# Side-chain swaps in a minibinder against a DUF2793 protein

The target was a DUF2793 domain-containing protein from Sphingomonadaceae, or possibly one domain of it.

Target sequence: MPPKNVTSPAGFVPETAISFGERDTPATPVSAQSPLPVAQWMTAAIAAPLAGSTAASAVSAAFIPDLGRPIWISLSGNWIGTVTVRRSVDGGATRLPLTVAGAPWGVFTANAQEAVGEESVAGARWYVDVALTSGSVDYRMEQ

Starting binder: SDPFLYQLQMALIDLMRWYRLLREGKIVSQENFREIREYMRENLKKFEAGGPGVSPQDMPKYEPKMKPFRILYKAITEEIERIEREQNQ

All structures and outcomes here were computed, and no affinity was measured.

## Q7E and K65F

Put simply, Q7E with K65F was predicted to make the binder stick more tightly. On binder helix 1, Glu7 reached target Phe20, whereas Gln7 had lacked a steady partner. On helix 3, Phe65 still lay against target Glu114 but gave up the lysine's salt bridge to it and its contact with Trp105. The pose shifted, bringing binder Asn32 against target Leu36. Neither swap could be credited alone. Both were carried into the baseline, the best design so far.

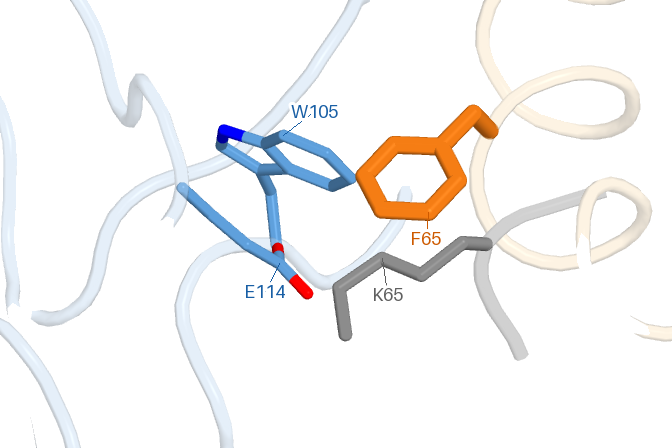
K65F beside target Trp105 and Glu114, with the old side chain gray, the new one orange and target residues blue. In every panel, a dashed line is a polar contact in that particular model; the discussion ignores those that don't recur across predictions.

## E7Q and Y19L

Following E7Q and Y19L, the target was predicted to be bound less well than by the baseline. Restoring Gln7 removed the contact with target Phe20, while Leu19, also on helix 1, met target Ala101 as the tyrosine had. Either the lost contact or the smaller side chain at 19 may have mattered. The baseline was retained.

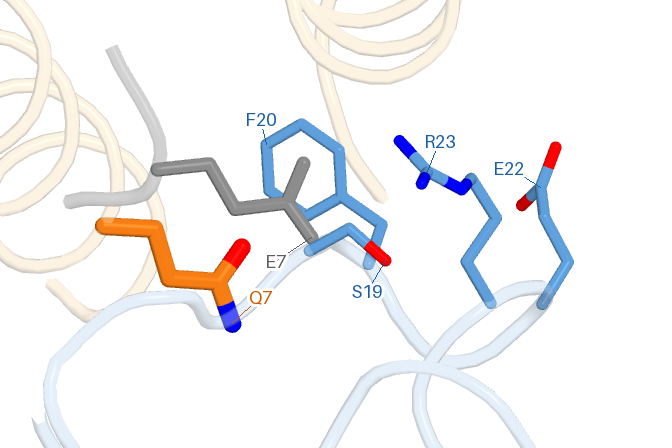
E7Q near target Ser19, Phe20, Glu22 and Arg23.

## R17H and F65M

With R17H and F65M, predicted binding deteriorated sharply, and the variant could not be placed reliably on the target. In the baseline, Arg17 on helix 1 formed a salt bridge with target Glu118, and Phe65 rested against Glu114. Histidine is shorter and mostly uncharged, so it probably could not sustain that bridge, although the flexible Met65 may also have contributed. Both swaps were discarded.

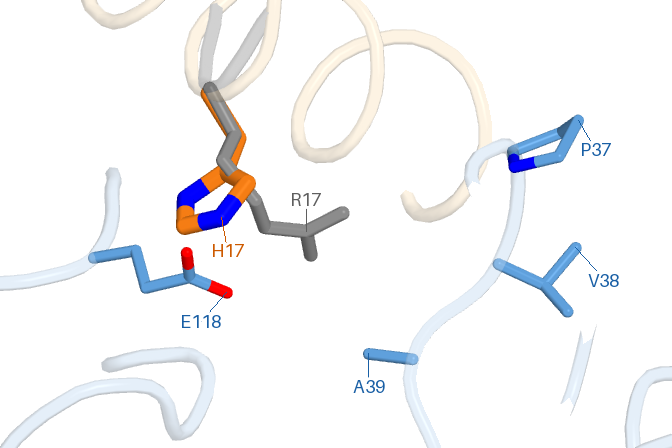
R17H overlaid on the baseline pose, near target Pro37, Val38, Ala39 and Glu118.

## D2S and I13A

Relative to the baseline, D2S with I13A greatly weakened the predicted association, leaving no dependable binding mode. Binder Asp2, in the N-terminal loop, had made no lasting contact. Ile13 on helix 1 had covered target strand residues Ala115 and Gly117 and the adjoining Glu118. Such small target residues leave room for a branched hydrophobic partner, so truncation to alanine was the likelier cause. The pair was dropped.

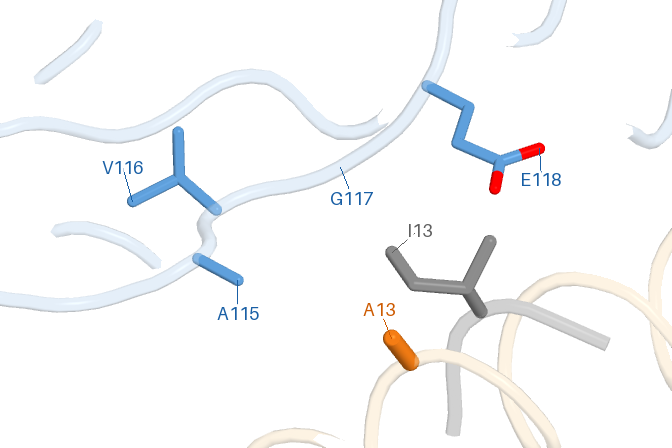
I13A beside target Ala115, Val116, Gly117 and Glu118.

## L8F, I36V and A75M

The L8F, I36V and A75M variant was predicted to bind far worse, had no trustworthy pose and was dropped. Binder Leu8 on helix 1 had lacked a stable target contact, Ile36 on helix 2 had leaned on target Leu36, and Ala75 on helix 3 had grazed target Ala101. These modest contacts did not explain so large a loss, though the changes in size may have disturbed packing between the helices.

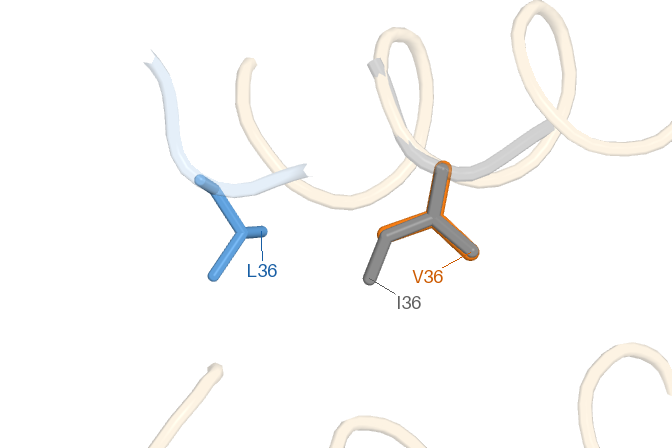
Binder I36V overlaid on the baseline pose, beside target Leu36.

## Y6T and W18E

As a result of Y6T and W18E, much predicted affinity was lost, and the binder adopted a different pose. Tyr6 had nestled against target Pro14, Phe20 and Trp72, whereas Thr6 only brushed Trp72. Trp18 had covered target Leu36 and Pro37, whereas Glu18 found no steady partner. Stripping these aromatic rings from helix 1 plausibly left hydrophobic target surface uncovered. Neither swap was kept.

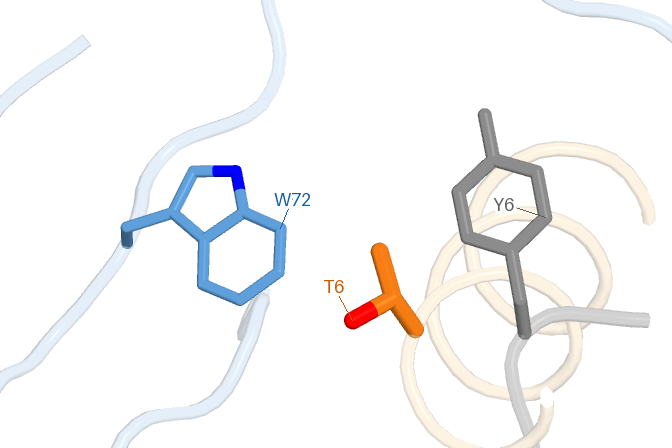
Y6T beside target Trp72, with the earlier binder overlaid on the new pose.

## Q9W and E35K

Put simply, Q9W with E35K was predicted to make the binder stick far less tightly, with no credible placement. Gln9 on helix 1 had lain against target Trp72, and Glu35 on helix 2 had only skimmed target Leu36. A bulky indole may not have fitted beside the target's strands, although the charge reversal at 35 was not tested separately. The baseline stood.

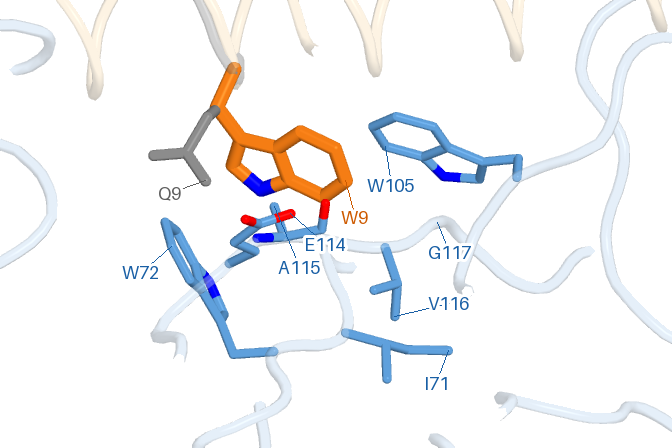
Q9W overlaid on the baseline pose, among target Trp72, Trp105 and Glu114 to Gly117.

## D14I and P64R

Following D14I and P64R, the target was predicted to be bound better than by the baseline. On helix 3, Pro64 had just reached target Trp105, whereas Arg64 formed a salt bridge with Glu114, supplying the positive partner missing since K65F. On helix 1, Ile14 lost the aspartate's faint contacts with target Pro37, Val38 and Ala39.

As the pose shifted, binder Gln9 moved from target Trp72 to Glu114 and hydrogen-bonded to the Ala115 backbone, and binder Arg17 settled against Glu118. The new salt bridge was a plausible but unisolated source of the gain. Both swaps entered the baseline.

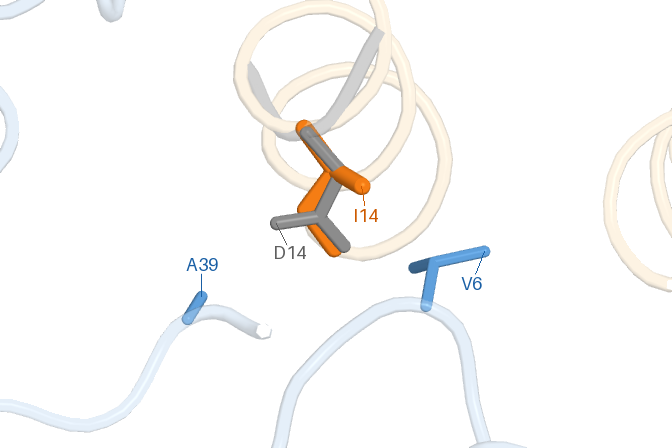
D14I near target Val6 and Ala39, with the earlier binder overlaid on the new pose.

## Y19H and P68I

With Y19H and P68I, predicted binding held about steady. His19 kept the tyrosine's contact with target Ala101, and Ile68 on helix 3 met target Val100 and Trp105 as the proline had. Binder Lys61 came to rest against target Glu114, but binder Leu12 left Trp105 and binder Arg20 lost its hydrogen bond to Ser120. These changes may have offset one another, and the baseline was unchanged.

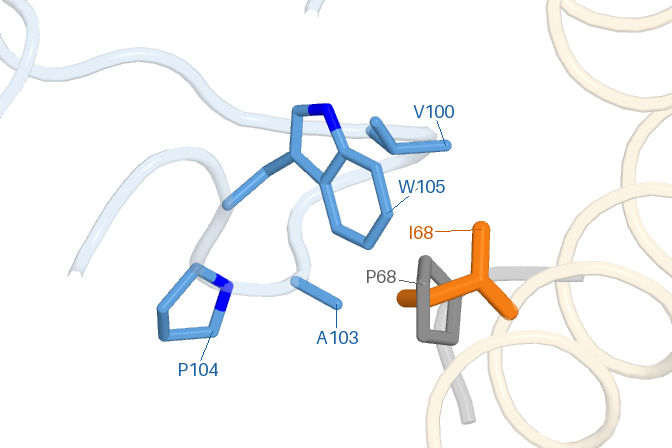
P68I beside target Val100, Ala103, Pro104 and Trp105.

## P3E, E35Q and P68I

Relative to the baseline, P3E, E35Q and P68I did not appreciably alter the predicted association. Binder positions 3 and 35 had no persistent target contact before or after. Ile68 again occupied the nonpolar patch at target Val100 and Trp105, and binder Leu12 again lost Trp105. None of the swaps was adopted.

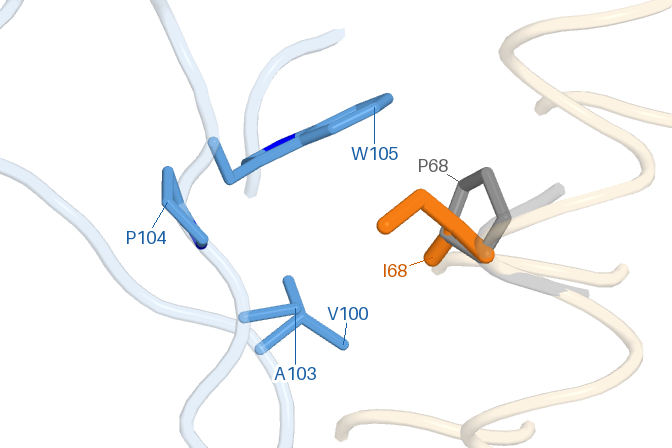
P68I against target Val100 and Trp105, with Ala103 and Pro104 also drawn.

## E35Q and P68I

The E35Q and P68I variant showed no clear gain or loss in predicted binding and was set aside. Its likeness to the previous variant suggested that P3E mattered little. Gln35 lightly touched target Thr16, Ile18 and Leu36, while the bond between binder Arg20 and target Ser120 disappeared. Ile68 kept the proline's partners, but binder Leu12 left target Trp105 in every Ile68 variant, suggesting that isoleucine traded away contact rather than adding any.

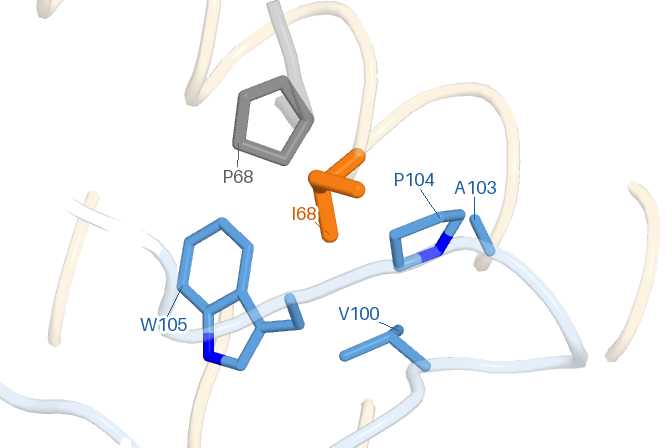
P68I and the target loop residues Val100, Ala103, Pro104 and Trp105.

## A11S and G50N

As a result of A11S and G50N, predicted affinity was essentially neither gained nor lost. Neither position 11 on helix 1 nor position 50 on helix 2 engaged the target consistently, so the added polar groups presumably had little to act on. The baseline was kept.

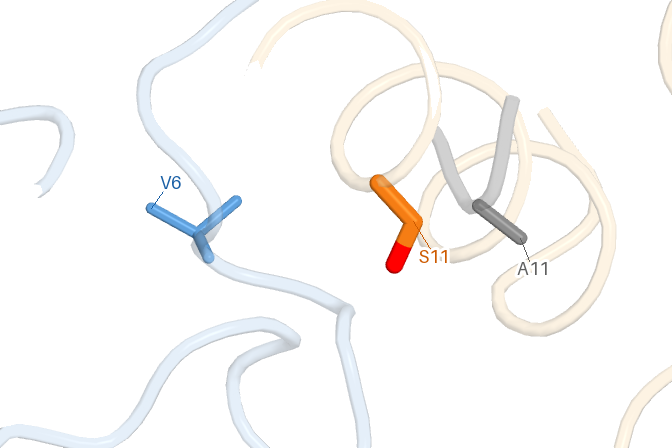
A11S near target Val6.

## I14V and Q30E

Put simply, I14V with Q30E was predicted to leave the binder sticking about as before. Neither the smaller Val14 nor the newly charged Glu30 on helix 2 held a target contact, and nor had their predecessors. A shift returned binder Gln9 to target Trp72 without evident benefit. The swaps were not carried forward.

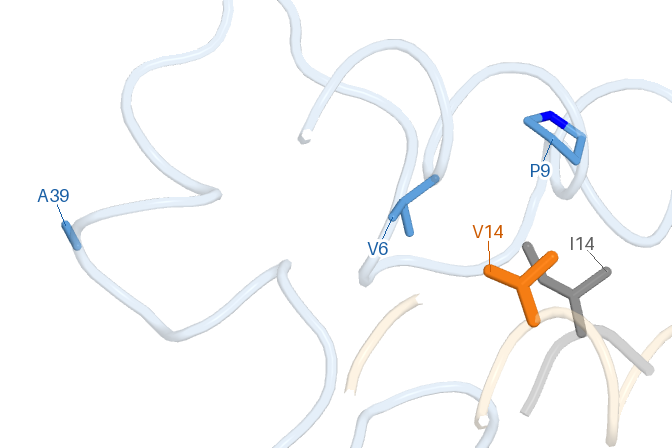
I14V near target Val6, Pro9 and Ala39.

## Q9N, E35Q and K61Q

Following Q9N, E35Q and K61Q, the target was predicted to be bound better than by the baseline. Asn9 preserved the hydrogen bond to the target Ala115 backbone and lay against Ala115 instead of Glu114. On helix 3, Gln61 hydrogen-bonded to target Glu114, replacing the lysine's bond to the Gln113 backbone. Position 35 remained without a steady partner.

Binder Ile13 gained target Val116, suggesting that the shorter Asn9 let helix 1 sit closer to the strand. However, binder Arg17 lost its packing against target Glu118, and binder Arg20 lost its salt bridge to Glu118 and hydrogen bond to Ser120. No swap was isolated, and all three joined the baseline.

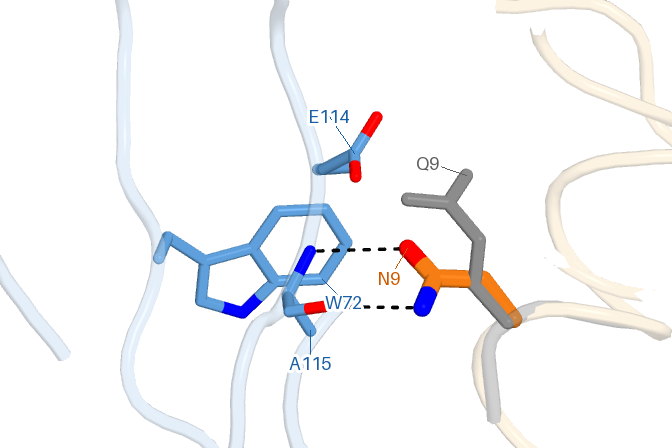
Q9N beside target Trp72, Glu114 and Ala115, with the earlier binder overlaid on the new pose.

## R17H and A75L

With R17H and A75L, predicted binding deteriorated. His17 touched target Pro37 and Glu118 but offered the latter a hydrogen bond in place of the arginine's salt bridge, and binder Arg20 took up a bridge to Glu118. Leu75 pressed on target Ala101, which Ala75 had only grazed, while binder Tyr19 lost that contact. Both His17 variants fared poorly, consistent with a preference for arginine, but displacement of Tyr19 could also have explained this loss. The baseline was retained.

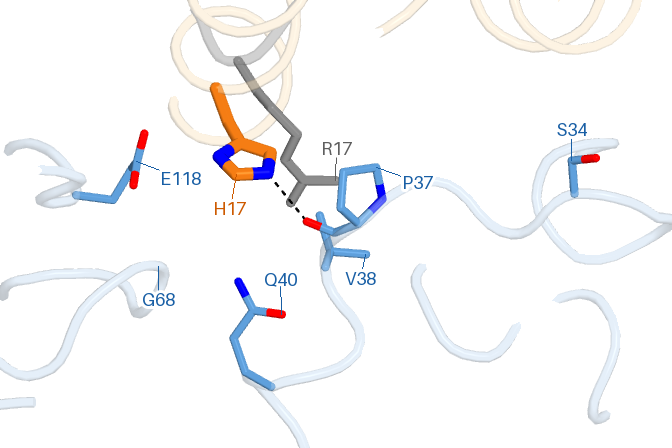
R17H near target Pro37, Val38, Gly68 and Glu118.

## N9K and R20Y

Relative to the baseline, N9K with R20Y severely weakened the predicted association, and no reliable complex emerged. Asn9 had bonded to the target Ala115 backbone, and Arg20 on helix 1 had rested against target Ser120. Lysine lacks the amide that fitted the strand edge, and tyrosine replaced a flexible cation near target Glu118 with a rigid ring. Either could have been responsible, and both were rejected.

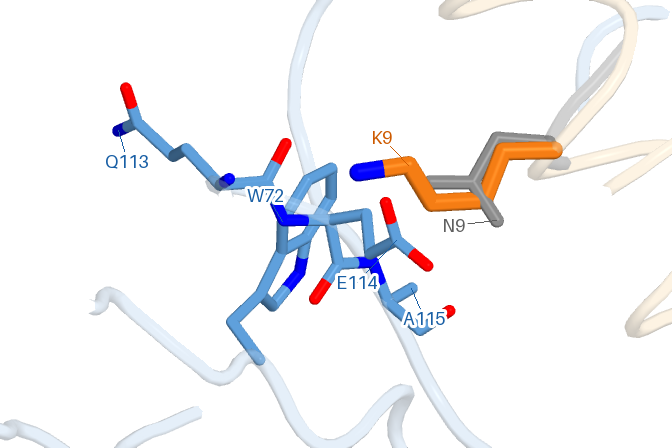
N9K overlaid on the baseline pose, near target Trp72, Gln113, Glu114 and Ala115.

## Final design and target preferences

The best design carried Q7E, Q9N, D14I, E35Q, K61Q, P64R and K65F. It was predicted to bind far better than the starting binder, through a confidently modelled interface.

Final binder: SDPFLYELNMALIILMRWYRLLREGKIVSQENFRQIREYMRENLKKFEAGGPGVSPQDMPQYERFMKPFRILYKAITEEIERIEREQNQ

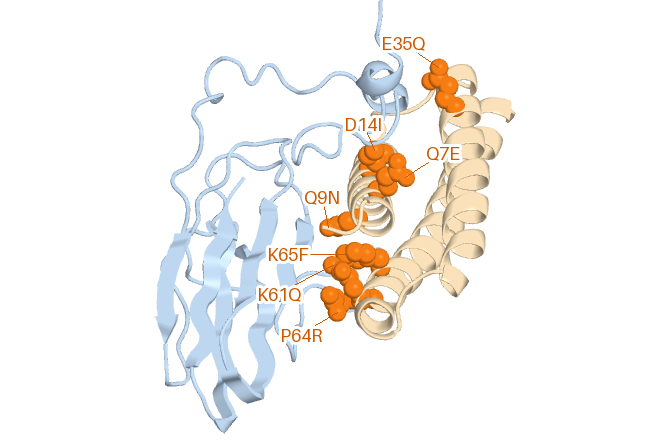
The final complex, with the target pale blue, the binder pale orange and side chains that differ from the start as orange spheres.

The predictions favored binder helix 1 lying along the target segment from Glu114 to Glu118, with a compact amide at 9 bonding to the Ala115 backbone and a branched hydrophobe at 13 covering Ala115 to Glu118. The target's tryptophans drew aromatic and nonpolar partners: binder Tyr6 and Met10 for Trp72, and Leu12, Met16, Phe65 and Pro68 for Trp105. Binder Met16, Pro68 and Leu72 covered target Val100, and Tyr19 met Ala101.

The target's glutamates were best served by cations and hydrogen-bond donors: binder Arg64 and Gln61 for Glu114, and Arg17 for Glu118, with Arg20 nearby at Ser120. Tested swaps at binder positions 3, 11, 30 and 50, along with Val14, Gln35, His19 and Ile68, appeared tolerable.

Because swaps came in groups, the cautions remained inferences. The predictions argued against shrinking binder Tyr6 or Ile13, placing tryptophan or lysine at 9, replacing Arg17, Trp18 or Arg20, and enlarging Ala75.